Antibody substitutions against a Vagococcus DUF1617 family protein

Target, a DUF1617 family protein from Vagococcus: MKLTITNLQVLNFTQFFNVVSAKGKHARAVAKFMKLVEAKRQEYAEDEYKIVNEYGVKDEDGQLIDPTTYNFRAEDAYKAGKEMMILKNEEVVIDLTEFEPYMSNLIEAIENNNAELKGNDLLIFDELLTELEKLGGN

Starting heavy and light variable domains, each numbered sequentially: VH: QVQLVESGGGVVQPGRSLRLSCAASGFIISTADMHWVRQAPGKGLEWVALIWFIRGRIYYSDSVKGRFTISRDNSKNTLYLQLKSLRPDDTAVYYCVGDTFTPNGEPINHWGQGTLVTVSS VL: DIQMTQSPSSLSASIGDRVTITCRASRHIDDLLNWYQHKPGRAPKLLIYEASNLVAGVPSRFSGSGSGTDFTFTISSLQPEDFATYYCQQGYGDSHAFGGGTKVDIK

Predicted complex (target, then binder):
């Protein structure tokens, strides 16, 4: 069982789980899934930093003036933006073989979450459930 | 299917304000560079403003800087353009545009159908 | 802002003709120039990006060349569906100015 998603979906799913409340077996399933996704988010963050370091505004000592704000030189804005979008659209593979026994509990935790969702959170919710239900199969 | 739908256009007097909206469906606008482009009657395309997907950095053409404000509301998947101190030469069809790239670097370019703003006394 | 000077502003041509349109940027923009086709009542369509790269699905009769400040767009053999207005657009830096456009009419 393998989940193939984009880096952008890794970021969005990581953020979405901040609004999921769960307990017992459901909390355990969510926590285990979040650890797998977080590992991919950290790999993405390293690749993002390479782009920021290549194009970012630097001081006299060659240090990024502000590595957290993505302050790019105006002449590099197109190249930096293009590389960032390419990176966000790249796919990653998450191995869910050991997670398979927890899949139904995860889906239940997401479906039964009481948080009121709006706008982008509704779209992320739908994407996440769609990807998980493909793997859970019928 | 990607759709961009502009609204909020109309007829207004010089010096007044309008707010244009662009509702997006089929993609998440925070993943794209979002632009406003306008076309005055009988004229060519004019780029107006950009909100860059990276941390929402904002750029304006010189013709609108200080008068127009681009913004987005990610929770509504909607782009906005606030038009202040309107002049007759701001009369145009205003287009919402979204740009992304495929993983191999090919551009993907989405345009709305436009909304008409007429500024006349 | 970088200014784009596009010429000619209009031209008349017959089916099968070779059509050439030029754009000049007010400063060096590398190869960061796009070419769009715009027909009345439709959204503009991107044909060429980064000066010379043809968008997938766009017919090979369209081509672009140039770098720096001087750019050329060519239709090698004009077809009935090619009657439209064409625009260059620079994407260098933080501004995205269009050229003034070139209307291609049937002769």
């Amino acid at each position: 069982m393998k989940l193939t998603i984009t880096n952008l979906q890794v970021l969005n799913f990581t953020q979405f789980f901040n609004v999921v409340s769960a307990k017992g077996k459901h909390a355990r399933a969510v926590a285990k899934f979040m650890k797998l996704v977080e590992a991919k988010r950290q790999e993405y963050a390293e690749d993002e930093y390479k782009i920021v370091n290549e194009y970012g505004v630097k001081d006299e000592d060659g240090q990024l003036i502000d590595p957290t704000t993505y302050n790019f030189r105006a002449e590099d804005a197109y190249k930096a933006g293009k590389e960032m979008m390419i990176l966000k659209n790249e796919e990653v593979v998450i191995d869910l073989t050991e997670f398979e026994p927890y899949m139904s509990n995860l889906i239940e935790a997401i479906e039964n979450n009481n948080a009121e969702l709006k706008g982008n959170d509704l779209l992320i919710f739908d994407e996440l459930l769609t990807e998980l239900e493909k793997l859970g199969g019928n | 299917q990607v759709q961009l739908v502009e609204s909020g256009g109309g007829v207004v007097q010089p010096g007044r304000s309008l707010r244009l909206s662009c509702a997006a469906s089929g993609f998440i606008i925070s993943t794209a560079d979002m632009h406003w482009v306008r076309q005055a009657p009988g004229k060519g395309l004019e780029w107006v403003a950009l909100i860059w997907f990276i941390r929402g950095r904002i750029y304006y053409s010189d013709s609108v800087k200080g008068r127009f404000t681009i913004s987005r509301d990610n929770s509504k998947n909607t782009l906005y353009l606030q038009l202040k101190s309107l002049r007759p030469d701001d009369t145009a069809v205003y287009y919402c545009v979204g740009d992304t790239f495929t993983p191999n670097g090919e551009p993907i370019n989405h345009w709305g159908q436009g909304t008409l703003v007429t500024v006349s006394s | 802002d970088i200014q784009m000077t596009q010429s000619p502003s209009s031209l008349s041509a017959s089916i099968g003709d070779r059509v050439t349109i030029t754009c000049r940027a007010s400063r060096h923009i590398d190869d960061l120039l796009n070419w769009y086709q715009h027909k009345p009542g439709r959204a503009p369509k991107l044909l060429i990006y980064e000066a010379s790269n043809l968008v997938a699905g766009v017919p090979s009769r369209f081509s672009g060349s140039g770098s720096g400040t001087d750019f050329t767009f060519t239709i090698s053999s004009l077809q009935p569906e090619d009657f439209a207005t064409y625009y260059c657009q620079q994407g260098y830096g933080d501004s995205h100015a269009f050229g003034g456009g070139t209307k291609v009419d049937i002769k």

All structures and binding effects described here are computed predictions, and none has been measured.

Step 1. Problem: The parent sequence, meaning the best design so far, has no reliable pose and thus no assignable contacts. What follows from heavy Ile54 to Met, heavy Phe101 to Glu, heavy Gly105 to Arg and light Gly91 to Phe? Solution: The predicted effect is negative, and the parent sequence stays. The pose remains uncertain, so contacts offer no explanation.

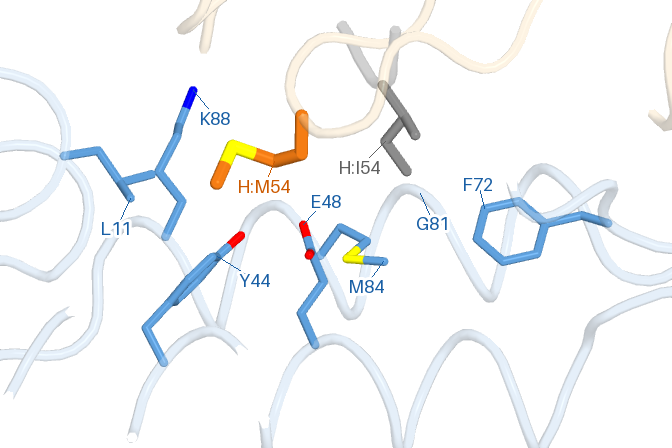
Heavy Ile54 to Met is shown with target Phe72, Gly81 and Met84, with the old side chain gray, the new one orange and the target blue. The close-ups each come from a single predicted structure, whose polar contacts are dashed; the discussion ignores those that don't recur across predictions.

Step 2. Problem: Heavy Phe101, in CDR-H3, has no known partners yet. What does Phe101 to Leu do alone? Solution: The modelled interaction gets weaker, and Phe stays. The aromatic ring may matter, but no dependable pose shows why.

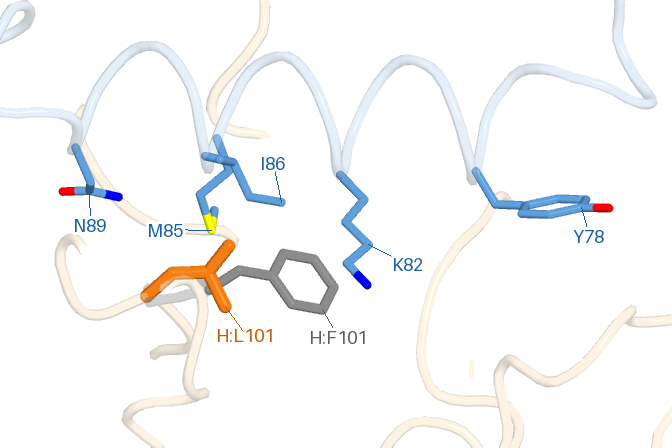
Heavy Phe101 to Leu is shown with target Tyr78, Lys82 and Met85.

Step 3. Problem: With contacts still undefined, what comes of heavy Ser30 to His, Ile54 to Leu, Arg57 to Lys and Pro103 to Asn? Solution: The predicted effect is positive, and all four enter the parent sequence. A pose emerges, with heavy Leu54 in CDR-H2 against target Tyr70, Phe72 and Met84. Heavy His30 grazes target Leu8 and Asn12, heavy Lys57 target Tyr70, and heavy Asn103 target Ile86. Leucine plausibly suits its hydrophobic patch, but no substitution earns separate credit.

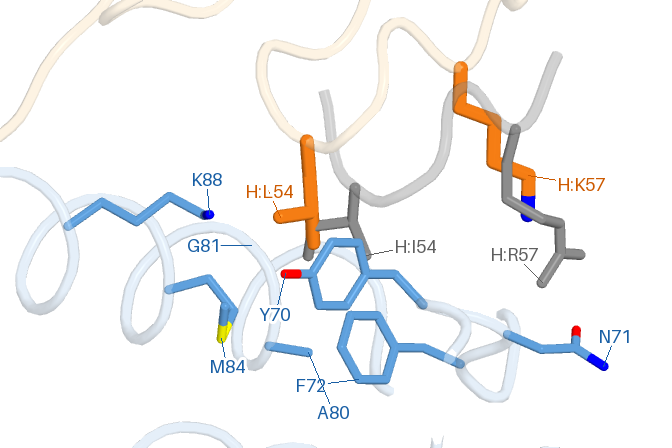
Heavy Ile54 to Leu and Arg57 to Lys are shown with target Tyr70, Phe72 and Met84.

Step 4. Problem: Heavy Thr100, in CDR-H3, rests on target Met85. How does Thr100 to Ile fare? Solution: The modelled interaction weakens, so Thr stays. The pose becomes unreliable, suggesting that this site prefers a small or polar side chain despite the neighboring methionine.

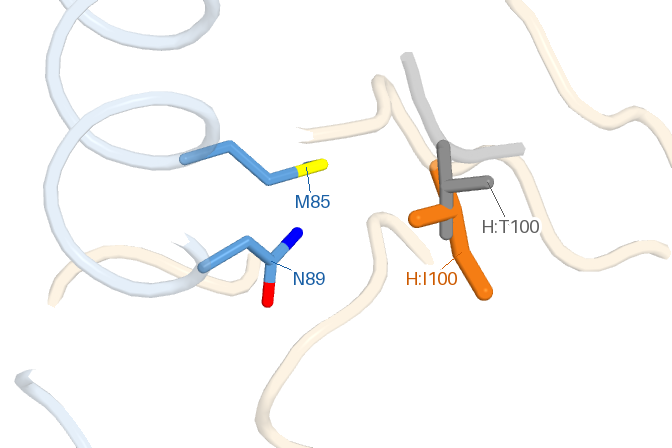
Heavy Thr100 to Ile is shown with target Met85 and Asn89.

Step 5. Problem: Heavy Trp52 lies against target Gly81, and heavy Phe101 against target Tyr78, Lys82, Met85 and Ile86. What happens with Trp52 to Ser and Phe101 to Glu? Solution: The predicted effect is strongly negative, and both are discarded. No trustworthy pose remains. Replacing two aromatics with polar groups probably removes hydrophobic packing, though their shares cannot be separated.

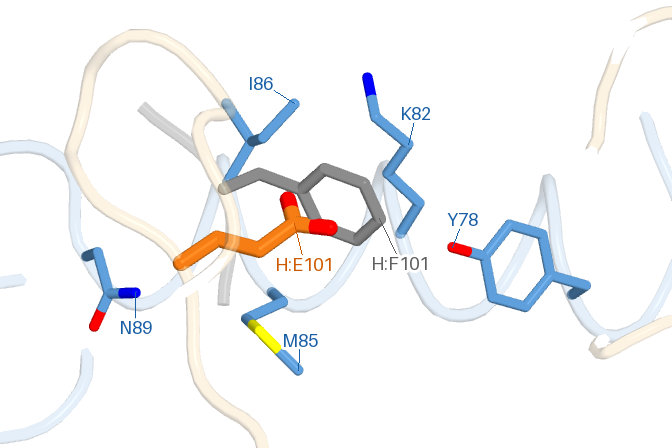
Heavy Phe101 to Glu is shown with target Tyr78, Lys82, Met85 and Ile86.

Step 6. Problem: Heavy Phe101 packs as before, and the heavy Gly105 backbone hydrogen-bonds to target Lys82. Light Glu50 hydrogen-bonds to target Tyr78 and forms a salt bridge with target Lys82, while light Gly91 brushes that tyrosine. What about heavy Phe101 to Trp, heavy Gly105 to Arg, light Glu50 to Ile and light Gly91 to Arg? Solution: The modelled interaction gets much weaker, and none is kept. The pose is lost, perhaps because an acid disappears while bulk and positive charge arrive near target Lys82.

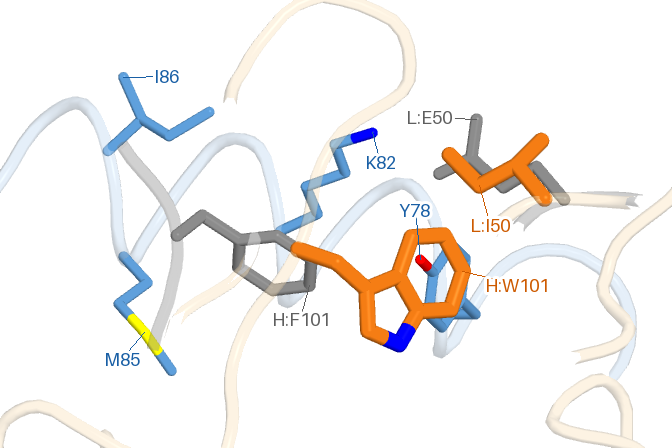
Heavy Phe101 to Trp and light Glu50 to Ile are overlaid on the parent pose, with target Tyr78 and Lys82.

Step 7. Problem: Heavy Thr100 sits on target Met85, and heavy Asn103 skims target Ile86. What results from Thr100 to Ser and Asn103 to Ala? Solution: A strongly positive predicted effect brings both into the parent sequence. Heavy Ser100 only grazes target Met85 and Asn89, but heavy Ala103 packs against target Asn89 and Glu90. The heavy Phe101 backbone gains a hydrogen bond to target Asn89. Although some packing elsewhere disappears, the smaller pair may let CDR-H3 settle better.

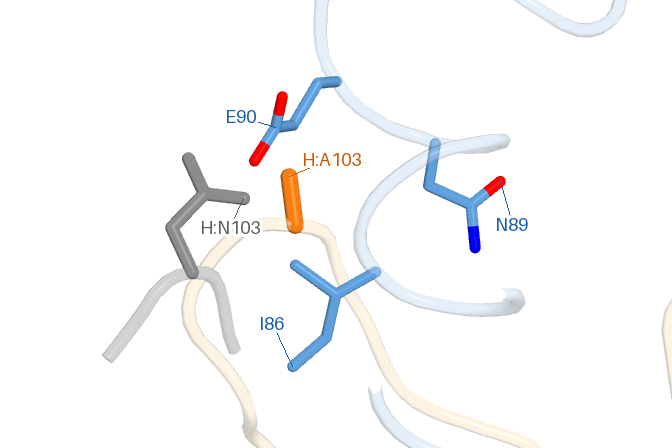
Heavy Asn103 to Ala is shown with target Ile86, Asn89 and Glu90.

Step 8. Problem: Light Glu50, in CDR-L2, packs against and hydrogen-bonds to target Tyr78, and pairs with target Lys82. What does Glu50 to Lys do? Solution: The modelled interaction becomes far weaker, so Glu stays. No reliable pose survives, probably because repulsion between lysines replaces the salt bridge.

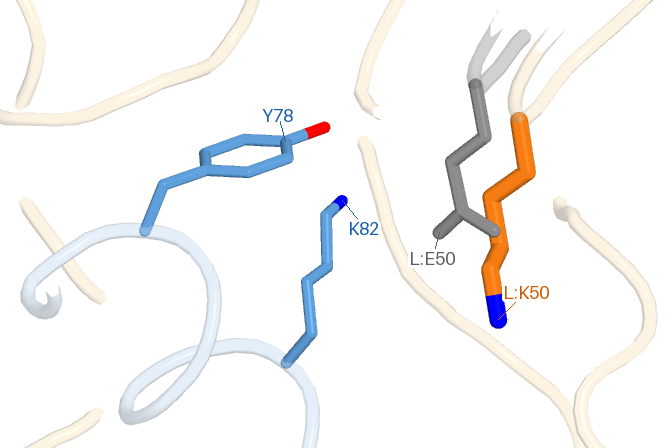
Light Glu50 to Lys is shown with target Tyr78 and Lys82.

Step 9. Problem: Heavy Trp52 now rests on target Phe72 and Ala77, while heavy Ile108 makes no lasting target contact. How do Trp52 to Leu and Ile108 to Leu fare? Solution: The predicted effect is neutral, and neither is adopted. Heavy Leu52 just reaches target Ala77, and heavy Leu108 stays uninvolved. Heavy Phe53 gains target Lys88, and heavy Leu54 trades target Tyr70 for Ala80, possibly offsetting the missing ring.

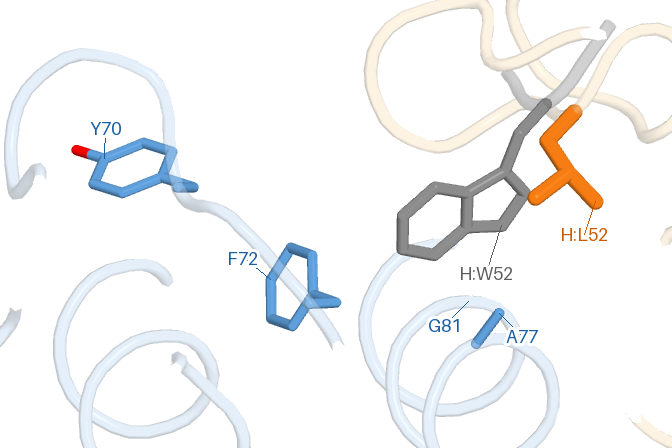
Heavy Trp52 to Leu is shown with target Phe72 and Ala77.

Step 10. Problem: Heavy Thr31 contacts target Leu8, and heavy Phe53 covers target Gly81, Met84 and Met85. Heavy Ser100 grazes target Met85 and Asn89, and light Gly93 target Ala74. What follows from heavy Thr31 to Gln, Phe53 to Leu and Ser100 to Thr, plus light Gly93 to Ser? Solution: The predicted effect is negative, so all are dropped. Heavy Gln31 retains target Leu8, and heavy Thr100 packs against target Met85. Heavy Leu53 loses target Gly81, and light Ser93 has no stable contact. Reduced coverage or the undoing of Ser100 could be responsible.

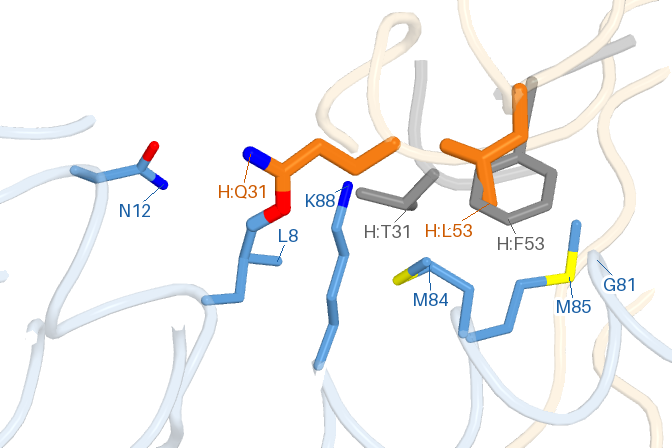
Heavy Phe53 to Leu and Thr31 to Gln are shown with target Leu8, Gly81, Met84 and Met85.

Step 11. Problem: Heavy Trp52 meets target Phe72 and Ala77, while light Gly91, in CDR-L3, scarcely reaches target Tyr78. What comes of heavy Trp52 to Leu with light Gly91 to Leu? Solution: The modelled interaction gets stronger, and both join the parent sequence. Heavy Leu52 again only brushes target Ala77 as its neighbors rearrange, while light Leu91 packs against target Tyr78. Since the pair containing Leu52 in step 9 was neutral, this new hydrophobic contact is the likelier cause.

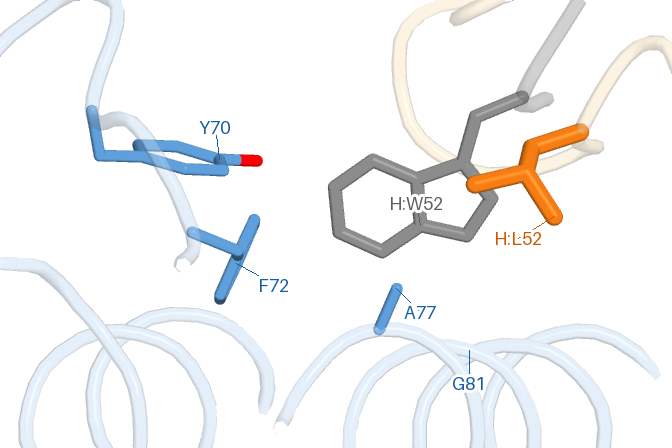
Heavy Trp52 to Leu is shown with target Tyr70, Phe72, Ala77 and Gly81.

Step 12. Problem: Heavy Ala32, in CDR-H1, makes glancing contact with target Met85. What does Ala32 to Trp do? Solution: The modelled interaction is essentially unchanged, and Ala stays. Tryptophan makes the same faint contact, so its bulk apparently adds no useful packing.

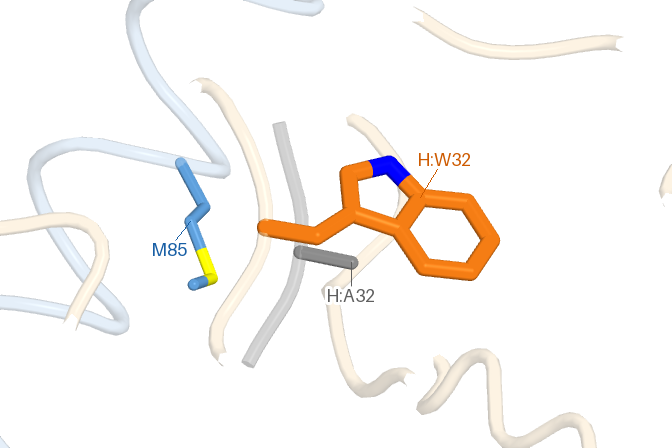
Heavy Ala32 to Trp is shown with target Met85.

Step 13. Problem: Heavy Ser100 lightly touches target Met85 and Asn89. How does Ser100 to Asp fare? Solution: The predicted effect is positive, and Asp enters the parent sequence. It forms a salt bridge with target Lys88, which also gains packing and a backbone hydrogen bond from heavy Thr31. The short acid probably complements this lysine and holds it in place.

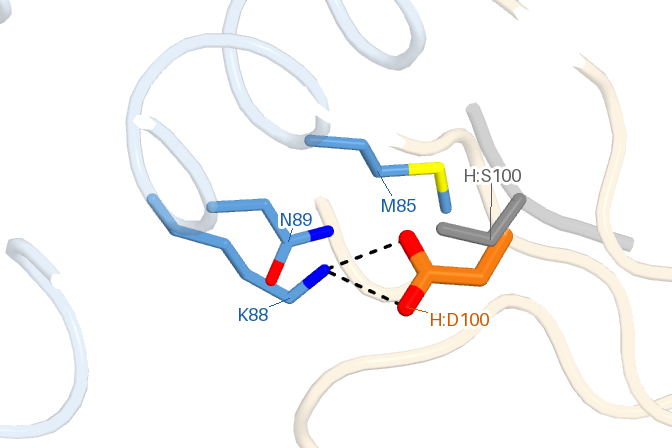
Heavy Ser100 to Asp is shown with target Met85, Lys88 and Asn89.

Step 14. Problem: Heavy Leu52 brushes target Ala77. Heavy Phe101 lies against target Tyr78, Lys82 and Met85, with its backbone bonded to target Asn89. What happens with Leu52 to Val and Phe101 to Ala? Solution: The modelled interaction gets weaker, and the parent sequence stands. Heavy Val52 grazes target Tyr70, while heavy Ala101 keeps only target Met85 and the backbone bond. Heavy Arg55 gains a salt bridge to target Glu48, but lost packing, including some at heavy Thr31 and Leu54, likely outweighs it.

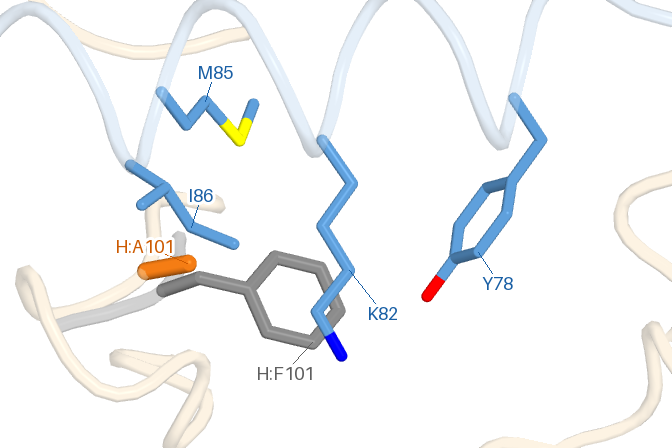
Heavy Phe101 to Ala is shown with target Tyr78, Lys82 and Met85.

Step 15. Problem: Heavy Lys57 hydrogen-bonds to target Asn71, and heavy Asp99 skims target Met85. What results from Lys57 to Tyr and Asp99 to Leu? Solution: With a neutral predicted effect, neither is retained. Heavy Tyr57 keeps the bond and adds packing and a hydrogen bond to the backbone at target Phe72. Heavy Leu99 grazes target Tyr78 and Met85. Losses may cancel these gains, as heavy Leu54 leaves target Met84 and heavy Phe101 leaves target Tyr78.

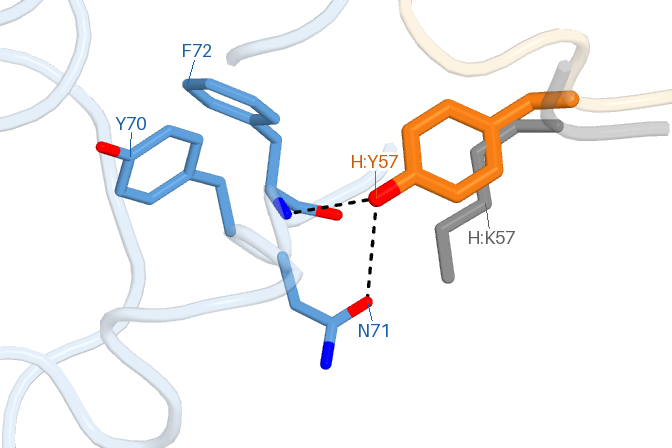
Heavy Lys57 to Tyr is shown with target Tyr70, Asn71 and Phe72.

The best design comes from step 13, with a confident pose and far stronger predicted binding than the start: VH: QVQLVESGGGVVQPGRSLRLSCAASGFIIHTADMHWVRQAPGKGLEWVALILFLRGKIYYSDSVKGRFTISRDNSKNTLYLQLKSLRPDDTAVYYCVGDDFTANGEPINHWGQGTLVTVSS VL: DIQMTQSPSSLSASIGDRVTITCRASRHIDDLLNWYQHKPGRAPKLLIYEASNLVAGVPSRFSGSGSGTDFTFTISSLQPEDFATYYCQQLYGDSHAFGGGTKVDIK

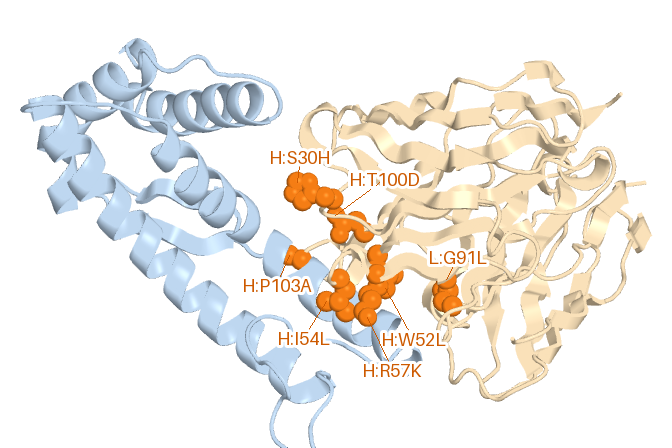
The final complex shows the target in pale blue, the binder in pale orange and side chains differing from the start as orange spheres.

The predictions favor hydrophobic cover along the target helix that carries Tyr78 to Met85. Heavy Phe101 spans target Tyr78, Lys82 and Met85, and every variant replacing it fares worse, though only Leu is tried alone. Heavy Phe53 and Leu54 together cover target Phe72, Ala80, Gly81, Met84 and Met85, while light Leu32 and Leu91 flank target Tyr78.

They also favor acids facing the target's lysines: light Glu50 at Lys82 and heavy Asp100 at Lys88, each supported by a single substitution. Light Asp30 likewise pairs with target Lys79, though it is never varied. At the edges, heavy Arg55 and Lys57 hydrogen-bond to the target loop at Tyr70 and Asn71, and small heavy Ala103 fits beside target Asn89 and Glu90.

The predictions argue against positive charge at light position 50, a bulky hydrophobe at heavy position 100 and removal of the heavy Phe101 ring. Extra bulk at heavy position 32 brings no modelled benefit.